# Editing an antibody Fv against a bacterial GIY-YIG domain-containing protein

Target, a bacterial GIY-YIG domain-containing protein: MVSTAKPESSWFVYILQCCDNTLYTGITTDIDRRVREHNSSTTGSKYTKSRRPVKLVYQENAPSRSAAAAREFQIKQLDRIDKKKLITKNPA

Starting Fv, numbered sequentially along each chain: VH: EVQLVQSGAEVKKPGSSVKVSCKASGGTFSMDVISWVRQAPGQGLEWMGVILVGLDVPDYAQKFQGRVTITADESTSTAYMELSSLRSEDTAVYYCARLEIGAYGSYLDYWGQGTLVTVSS VL: NFMLTQPHSVSESPGKTVTISCTRSSGSIGGNYVQWYQQRPGSAPTTVIYRNNERPSGVPDRFSGSIDSSSNSASLTISGLKTEDEADYYCQSGEGGIYPIVFGGGTKLTVL

Predicted complex (target, then binder):
């Protein structure tokens, strides 16, 4: 039996690099599942579906869905330079 | 299948610089994350830094900050690591490796063959 | 800002089982995935375990990984030991993010 010992699930805010080097921000409770969905499922985002493959480049925890959504909104307001700075700060 | 092929061995004098190349094939280079790891003779593995190629975002281990520069050239699918102000302690095999980013951690899934850099007077 | 400590060397006979430990100095071992790399003399490292207990394609199932929260350690277990398994083994983990990458000091496995 193969098992992954994942840390306790919570809400995450994440950034994907798309194949055109644009950046997509989203929220989820399961980053690995969501990245797979973005790359291969009809349940992915319209934005990322046309820009596959996509790759995780940033994640951070949020204490709730509403906190994740608020943080997602803040990150989406950043320009590309500030998003790249966020990515390089070695986020958790 | 991803392959990473590195430049050949180099002999350098103290105080000089070395620039090691790492040519990638078998994937989409702009989506690659290339890490550099060195190994002194008889010693363990030491992480030096990384570049997110398509984003042109490098990051460096604290020990090497200020002496190492990691770059990439998408037109040739080649990453570079340059180490300046070389000392005899920098004698090592330098590896490039592709970093697979995942939730709760990242790992190196493909390694270059290594480049021996010898620093001697 | 943590260290991963491995025994300097281990030895065991062909056909037997060996376990190599990797102890984390601060923070929980379970907070980040642990990887294991094999390096034969004169060769580049290769990945034998990732995400605590996953095997890349081509790695035999006699290689396995585990986590022990009580000792704050990870382990690589190699059963049915073969002479070709003689190599240096490194564990690797991180701290809360995508970077940095921290390696253990390495363990020399001798197959006698």
């Amino acid at each position: 039996m193969v098992s992954t010992a994942k840390p306790e699930s919570s809400w995450f805010v994440y950034i994907l690099q798309c194949c055109d080097n644009t950046l997509y921000t989203g929220i989820t409770t399961d980053i690995d599942r969501r990245v797979r969905e973005h790359n291969s499922s009809t349940t992915g985002s319209k934005y990322t579906k046309s820009r596959r493959p996509v790759k995780l480049v940033y994640q951070e925890n949020a204490p709730s869905r509403s906190a994740a959504a608020a943080r997602e909104f803040q990150i989406k307001q950043l320009d590309r330079i500030d998003k790249k700075k966020l990515i390089t700060k070695n986020p958790a | 299948e991803v392959q990473l092929v590195q430049s050949g061995a180099e002999v350098k004098k103290p105080g000089s610089s070395v620039k090691v190349s790492c040519k990638a094939s078998g994937g989409t280079f702009s989506m690659d994350v290339i890490s550099w790891v060195r190994q002194a003779p008889g010693q363990g593995l030491e992480w030096m830094g990384v570049i997110l190629v398509g984003l042109d975002v490098p990051d460096y281990a604290q020990k090497f900050q200020g002496r190492v520069t990691i770059t990439a050239d998408e037109s040739t699918s080649t990453a570079y690591m340059e180490l300046s102000s070389l000392r005899s302690e920098d004698t090592a095999v330098y590896y490039c490796a592709r970093l697979e980013i995942g939730a709760y951690g990242s790992y190196l899934d493909y390694w270059g063959q290594g480049t021996l850099v010898t620093v001697s007077s | 800002n943590f260290m991963l400590t491995q025994p300097h060397s281990v030895s065991e006979s062909p056909g037997k089982t060996v376990t190599i430990s990797c102890t984390r100095s601060s923070g929980s071992i379970g907070g980040n995935y642990v990887q294991w790399y094999q390096q034969r003399p004169g060769s580049a490292p290769t990945t034998v375990i990732y995400r605590n207990n996953e095997r890349p394609s081509g790695v035999p199932d006699r290689f396995s990984g585990s986590i022990d929260s009580s000792s704050n350690s990870a382990s690589l277990t190699i059963s049915g030991l073969k002479t070709e398994d003689e190599a240096d083994y490194y564990c690797q983990s991180g701290e809360g993010g995508i970077y940095p990458i921290v390696f253990g000091g390495g363990t020399k496995l001798t197959v006698l």

All structures and outcomes came from computational predictions of the interface, not from measurements.

## Light-chain CDR-L2

The first mutant carried light-chain Asn52Glu, at an asparagine that only grazed target Ala5. It was predicted to bind about as readily as the starting design, which remained the current lead. The glutamate formed a salt bridge with target Lys6, while heavy-chain Leu55 lost contact with target Val57. Exposed charge pairs often gain little over being surrounded by water, which may have applied here.

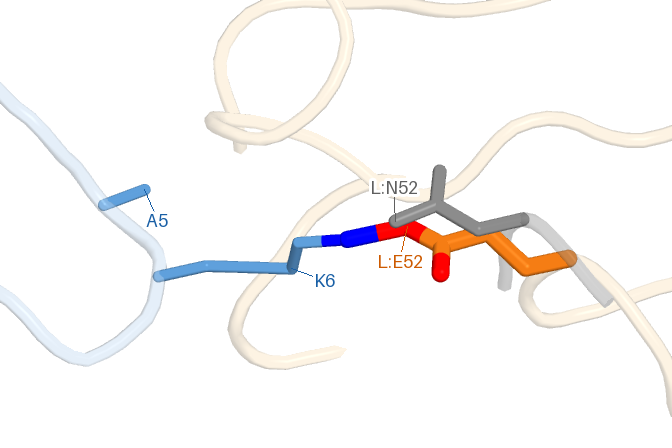
Light-chain Asn52Glu near target Ala5 and Lys6, with the old side chain gray, the new one orange and target residues blue. Only one of the repeated predictions is pictured each time, with dashes for its possible hydrogen bonds; only those that persist from model to model count as bonds in the text.

## Heavy-chain CDR-H2 and accompanying positions

This mutant combined heavy-chain Met31Asn, Leu55Phe and Tyr104Arg. The methionine had rested against target Gln17, Cys18, Val54 and Lys55, the leucine against target Gln17, Leu23 and Val57, and the tyrosine against target Lys6 and Pro7. The modelled interaction was far weaker than the current lead's. No reliable binding arrangement emerged, and the damage could not be assigned to any one edit.

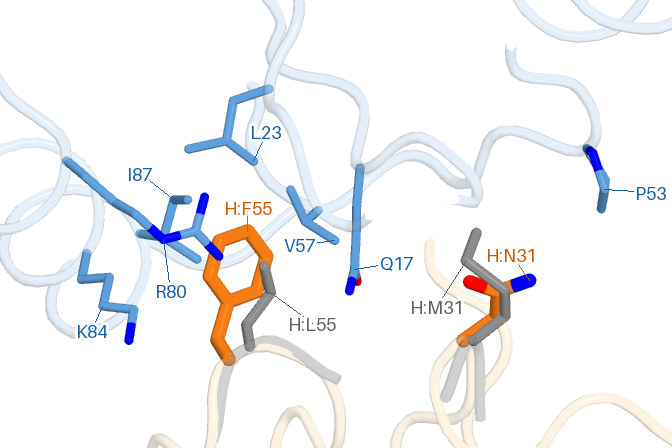
Heavy-chain Leu55Phe and Met31Asn with target Gln17, Leu23, Pro53 and Val57.

Heavy-chain Gly54Gln added a side chain where the backbone had hydrogen-bonded to target Asn21. I rated it a major loss for predicted binding. The Fv could no longer be placed with confidence. Glycine fits tight spaces and permits unusual backbone angles, and this turn may have needed either property.

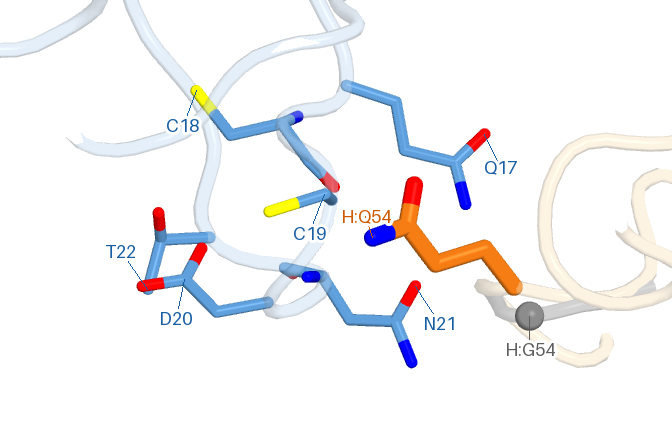
Heavy-chain Gly54Gln, laid onto the earlier design's pose, beside target Gln17 through Thr22.

Heavy-chain Val57Trp enlarged a residue lying against target Lys84 and Thr88. Carrying it, the Fv was predicted to bind better than the current lead, and took its place. The tryptophan kept those partners and also reached target Leu23, Arg80, Lys83 and Ile87, so greater burial of nonpolar surface was the likely benefit. Heavy-chain Asp59 gained contact with target Thr88, and heavy-chain Ile101 with target Val57. Heavy-chain Leu55 gave up its contact with target Val57 and its backbone hydrogen bond to target Lys84.

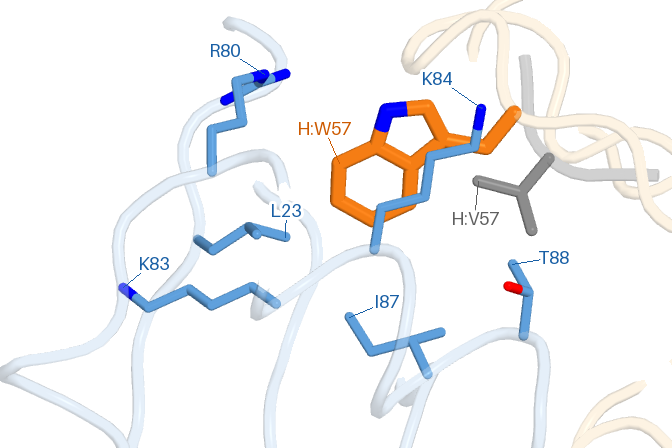
Heavy-chain Val57Trp among target Leu23, Arg80, Lys83, Lys84, Ile87 and Thr88.

Next came heavy-chain Leu52Thr and Asp59Glu with light-chain Arg51Tyr. The leucine had touched target Val57, the aspartate had touched target Thr88, and the arginine had formed a salt bridge with target Asp32. According to the prediction, this Fv was far worse at holding the target. Its placement was uncertain, though both the reduced hydrophobic surface and the missing positive charge were plausible causes.

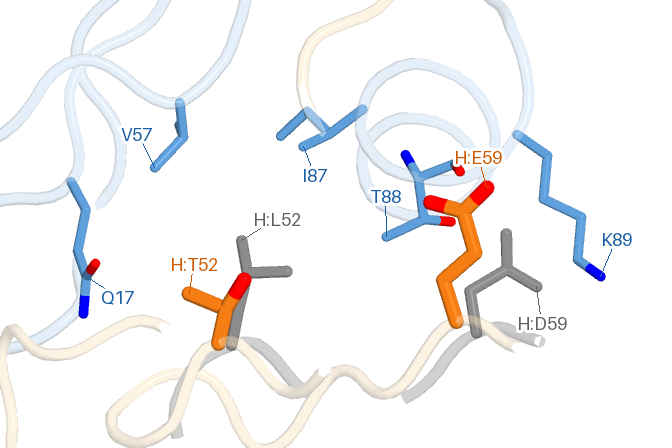
Heavy-chain Asp59Glu and Leu52Thr with target Val57, Ile87, Thr88 and Lys89.

## Light-chain loops and the heavy-chain contact surface

Light-chain Asn52Glu was tried again on the current lead, where the asparagine brushed target Thr4. After the edit, the Fv was expected to hold on about as tightly as before, and the mutant was not kept. The salt bridge to target Lys6 reappeared, and the backbone of light-chain Gly30 hydrogen-bonded to the same lysine. Heavy-chain Tyr104 lost contact with target Pro7, perhaps offsetting these additions.

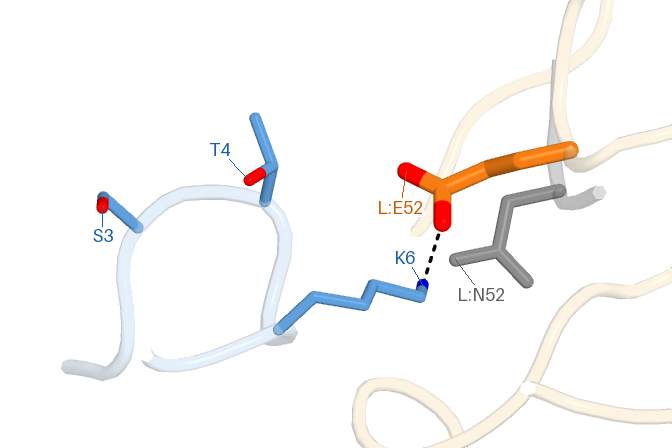
Light-chain Asn52Glu near target Ser3, Thr4 and Lys6.

Heavy-chain Trp57Glu, Pro58Tyr and Glu100Gln were made together. The tryptophan had covered the patch around target Ile87, the proline had skimmed target Lys84, and the glutamate had formed a salt bridge with target Lys55. The mutant was predicted to bind far less readily, and it yielded no dependable complex. Putting a charge on nonpolar surface, freeing the proline's backbone or removing the salt bridge could each have contributed.

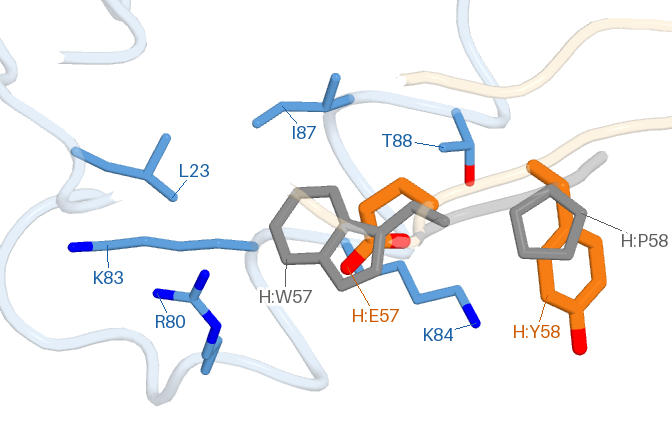
Heavy-chain Trp57Glu and Pro58Tyr, laid onto the earlier design's pose, with target Leu23, Lys84, Ile87 and Thr88.

Light-chain Tyr33Arg replaced a ring that leaned on target Ala5. The computed interaction roughly matched that of the current lead, which stayed. The arginine found no lasting partner, and heavy-chain Tyr104 again lost target Pro7, suggesting that neither the Ala5 nor the Pro7 contact mattered much.

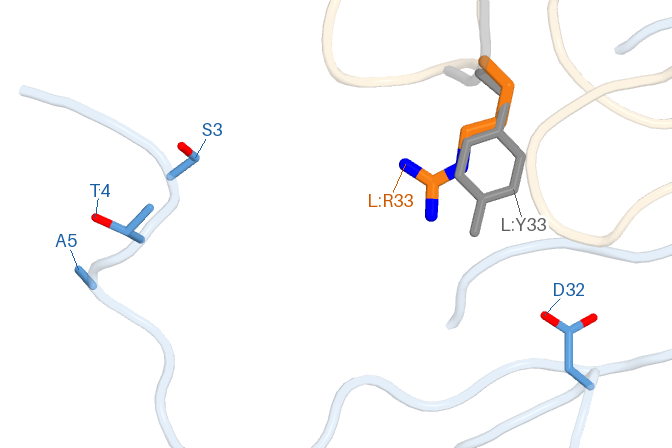
Light-chain Tyr33Arg with target Ser3, Thr4, Ala5 and Asp32.

## Around heavy-chain CDR-H1 and CDR-H2

Heavy-chain Gly54Ala added just a methyl group at the backbone contact with target Asn21. I counted it a large setback for predicted binding. The model gave no trustworthy placement. With alanine faring as glutamine had, the position seemed to tolerate no side chain at all.

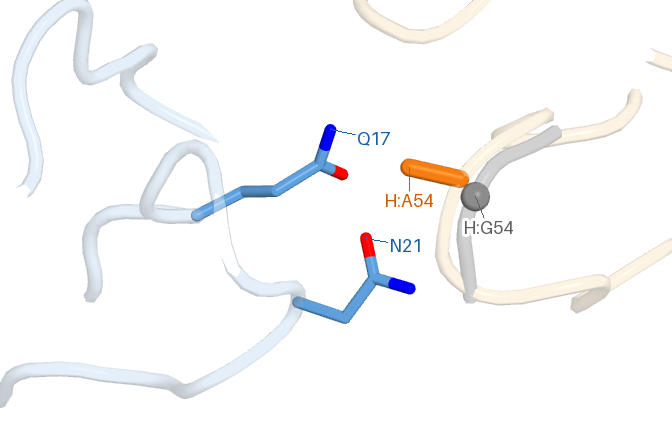
Heavy-chain Gly54Ala beside target Gln17 and Asn21.

Heavy-chain Met31Asp changed the residue nestled among target Gln17, Cys18, Val54 and Lys55, whose backbone also hydrogen-bonded to that lysine. With aspartate, the Fv was predicted to bind far worse than the current lead. New contacts could not be read reliably. Despite the nearby positive charge, the site probably needed a long, nonpolar side chain, which the earlier asparagine also failed to supply.

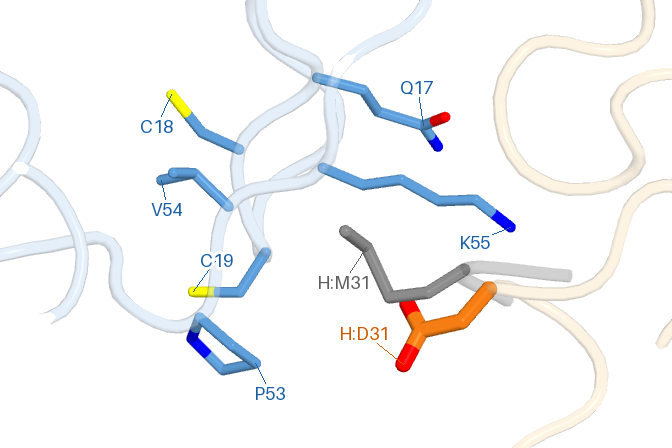
Heavy-chain Met31Asp among target Gln17, Cys18, Val54 and Lys55.

Heavy-chain Leu52Val shortened a side chain that met target Val57. In the prediction, this left the Fv much worse at holding the target. The binding geometry was unresolved. Because valine is also hydrophobic, reach or shape probably mattered, and the threonine tried earlier is similarly short and branched next to the backbone.

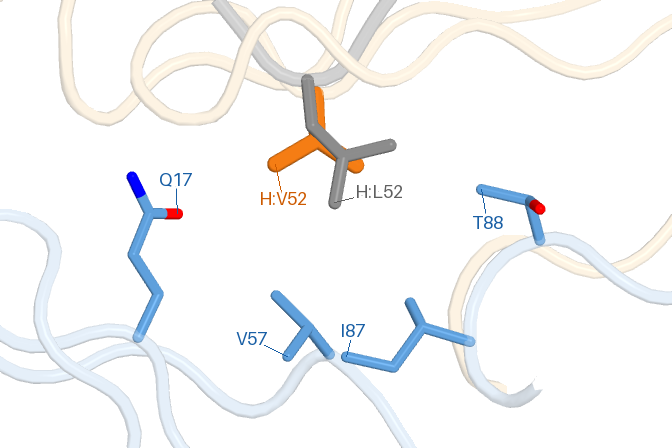
Heavy-chain Leu52Val with target Gln17, Val57, Ile87 and Thr88.

Another mutant joined heavy-chain Val33Asn and Trp57Leu with light-chain Asn52Glu. The valine had grazed target Lys55, the tryptophan had spanned the patch around target Ile87, and the light-chain asparagine had brushed target Thr4. After these edits, the Fv was predicted to hold on far more tightly, and it became the current lead.

Heavy-chain Leu57 retained target Lys84, Ile87 and Thr88, heavy-chain Asn33 hardly reached target Lys55, and light-chain Glu52 paired with target Lys6. Heavy-chain Leu55 recovered its backbone hydrogen bond to target Lys84, and heavy-chain Asp59 gained a hydrogen bond to target Asn90, although heavy-chain Tyr104 lost target Pro7. Leucine may have let the loop settle better than tryptophan did, but no single edit could be credited. The light-chain edit alone had been neutral.

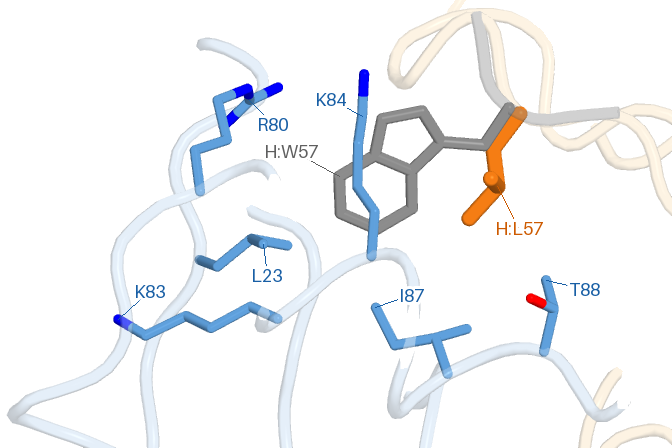
Heavy-chain Trp57Leu among target Leu23, Arg80, Lys83, Lys84, Ile87 and Thr88.

Heavy-chain Gly54Leu and Leu55Gly were combined with light-chain Arg51Ile. The glycine had hydrogen-bonded to target Asn21, the leucine had lain against target Gln17 and Leu23, and the arginine by now only skimmed target Asp32. The mutant was expected to bind far less readily. It had no well-defined position on the target. Given the earlier single edits, losing the glycine may have been enough.

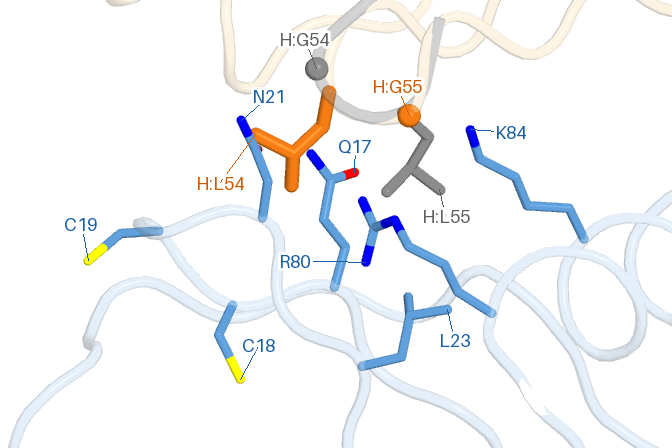
Heavy-chain Leu55Gly and Gly54Leu, laid onto the earlier design's pose, with target Gln17, Asn21, Leu23 and Lys84.

Heavy-chain Leu55Thr altered only the residue that touched target Gln17 and Leu23 and made a backbone hydrogen bond to target Lys84. The modelled interaction was much weaker than the current lead's, with no credible arrangement to inspect. Threonine offers the same backbone groups, so lost hydrophobic bulk was a likely cause.

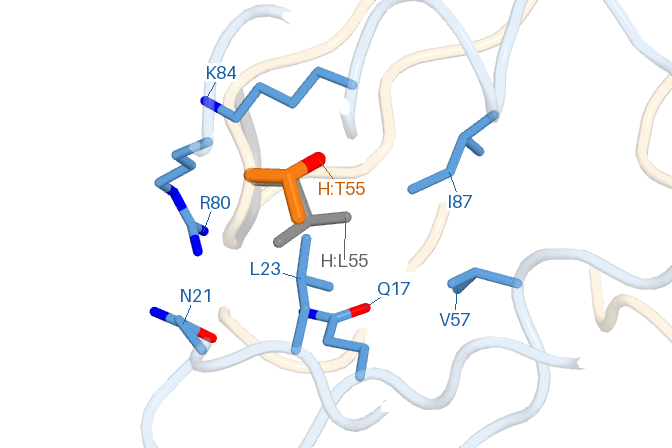
Heavy-chain Leu55Thr with target Gln17, Leu23, Val57 and Lys84.

## Heavy-chain CDR-H3 and the other heavy-chain loops

Heavy-chain Gly102Met added a long side chain at a residue in faint contact with target Leu56. I judged it a loss for predicted binding. The methionine merely brushed target Asp32, Leu56 and Gln59. The backbone of heavy-chain Ala103 gained a hydrogen bond to target Asp32, while light-chain Tyr33 lost its own bond to that residue and met target Lys6. Heavy-chain Asp59 and Tyr60 lost their hydrogen bonds to target Asn90, suggesting that the extra bulk shifted the Fv for little return.

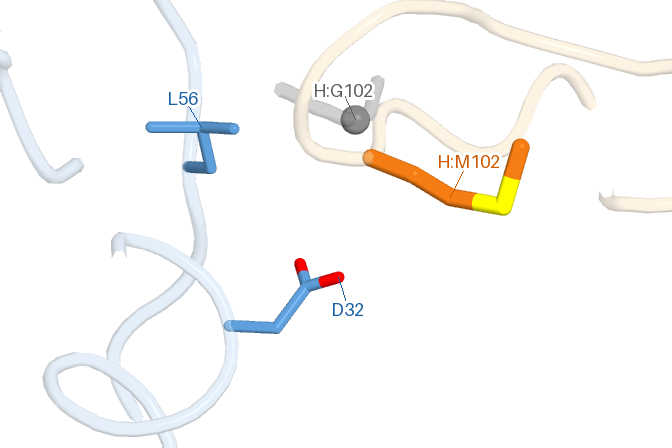
Heavy-chain Gly102Met near target Asp32 and Leu56.

Heavy-chain Leu57Val, Asp59Leu and Leu99Thr came together. The first leucine had contacted target Lys84, Ile87 and Thr88, and the other had grazed target Lys55. The aspartate had touched target Thr88 and hydrogen-bonded to target Asn90 and the Lys89 backbone. This Fv was predicted to bind worse than the current lead. The valine fell short of target Ile87, and the new leucine kept target Thr88 without the hydrogen bonds. Heavy-chain Tyr60 also released target Asn90, the threonine had no stable partner, and heavy-chain Leu55 replaced heavy-chain Ile101 against target Val57. A looser grip near the target's C-terminus was the likely cost, though the edits could not be separated.

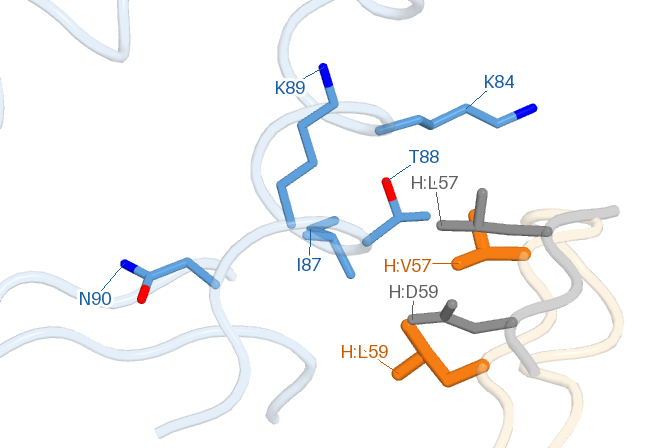
Heavy-chain Leu57Val and Asp59Leu with target Lys84, Ile87, Thr88, Lys89 and Asn90.

Heavy-chain Asn33Ser shortened a residue that scarcely reached target Lys55. According to the prediction, it made the Fv worse at holding the target. The serine made no persistent contact, and heavy-chain Asp59 and Tyr60 lost their hydrogen bonds to target Asn90. The asparagine's own contacts did not explain the result, but it may have supported the neighbouring loop.

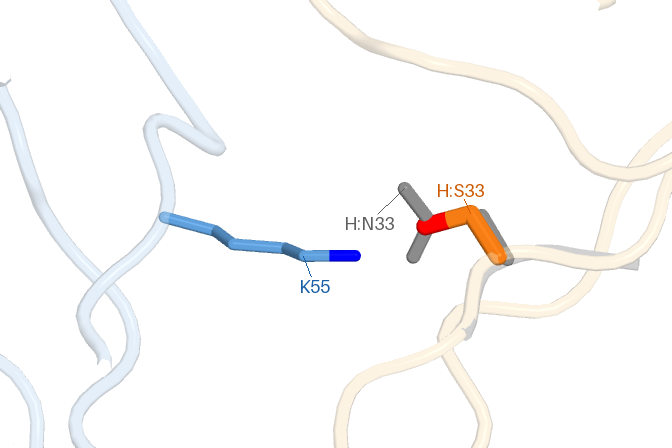
Heavy-chain Asn33Ser near target Lys55.

## The whole interface

The best design carried heavy-chain Val33Asn, heavy-chain Val57Leu (reached through tryptophan) and light-chain Asn52Glu. It was predicted to bind far better than the start, with a confidently modelled interface.

Final Fv: VH: EVQLVQSGAEVKKPGSSVKVSCKASGGTFSMDNISWVRQAPGQGLEWMGVILVGLDLPDYAQKFQGRVTITADESTSTAYMELSSLRSEDTAVYYCARLEIGAYGSYLDYWGQGTLVTVSS VL: NFMLTQPHSVSESPGKTVTISCTRSSGSIGGNYVQWYQQRPGSAPTTVIYRENERPSGVPDRFSGSIDSSSNSASLTISGLKTEDEADYYCQSGEGGIYPIVFGGGTKLTVL

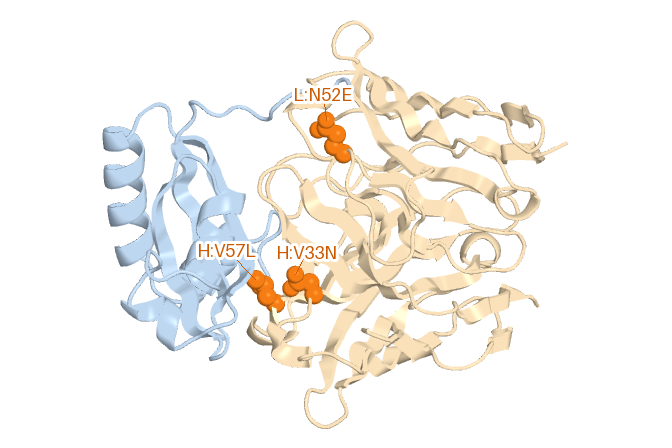
The final complex, with the target pale blue, the binder pale orange and side chains that differ from the start as orange spheres.

The predictions favored well-fitted hydrophobic side chains on the heavy chain: Met31 against target Cys18 and Val54, Leu52 against target Val57, and Leu55 against target Gln17 and Leu23. At heavy-chain position 57, they favored a nonpolar residue long enough to reach target Ile87, with leucine present in the best combination.

Around this core, they favored glycine at heavy-chain position 54, asparagine over serine at heavy-chain position 33, and hydrogen bonds from heavy-chain Asp59 and Tyr60 to target Asn90. The salt bridge from heavy-chain Glu100 to target Lys55 was retained but never tested alone. Single edits at light-chain positions 33 and 52 made little difference, even when they added a salt bridge.

The edits to avoid, by these predictions, lay in the heavy chain: a side chain at position 54, short or polar replacements at 31, 52 and 55, and methionine's bulk at 102.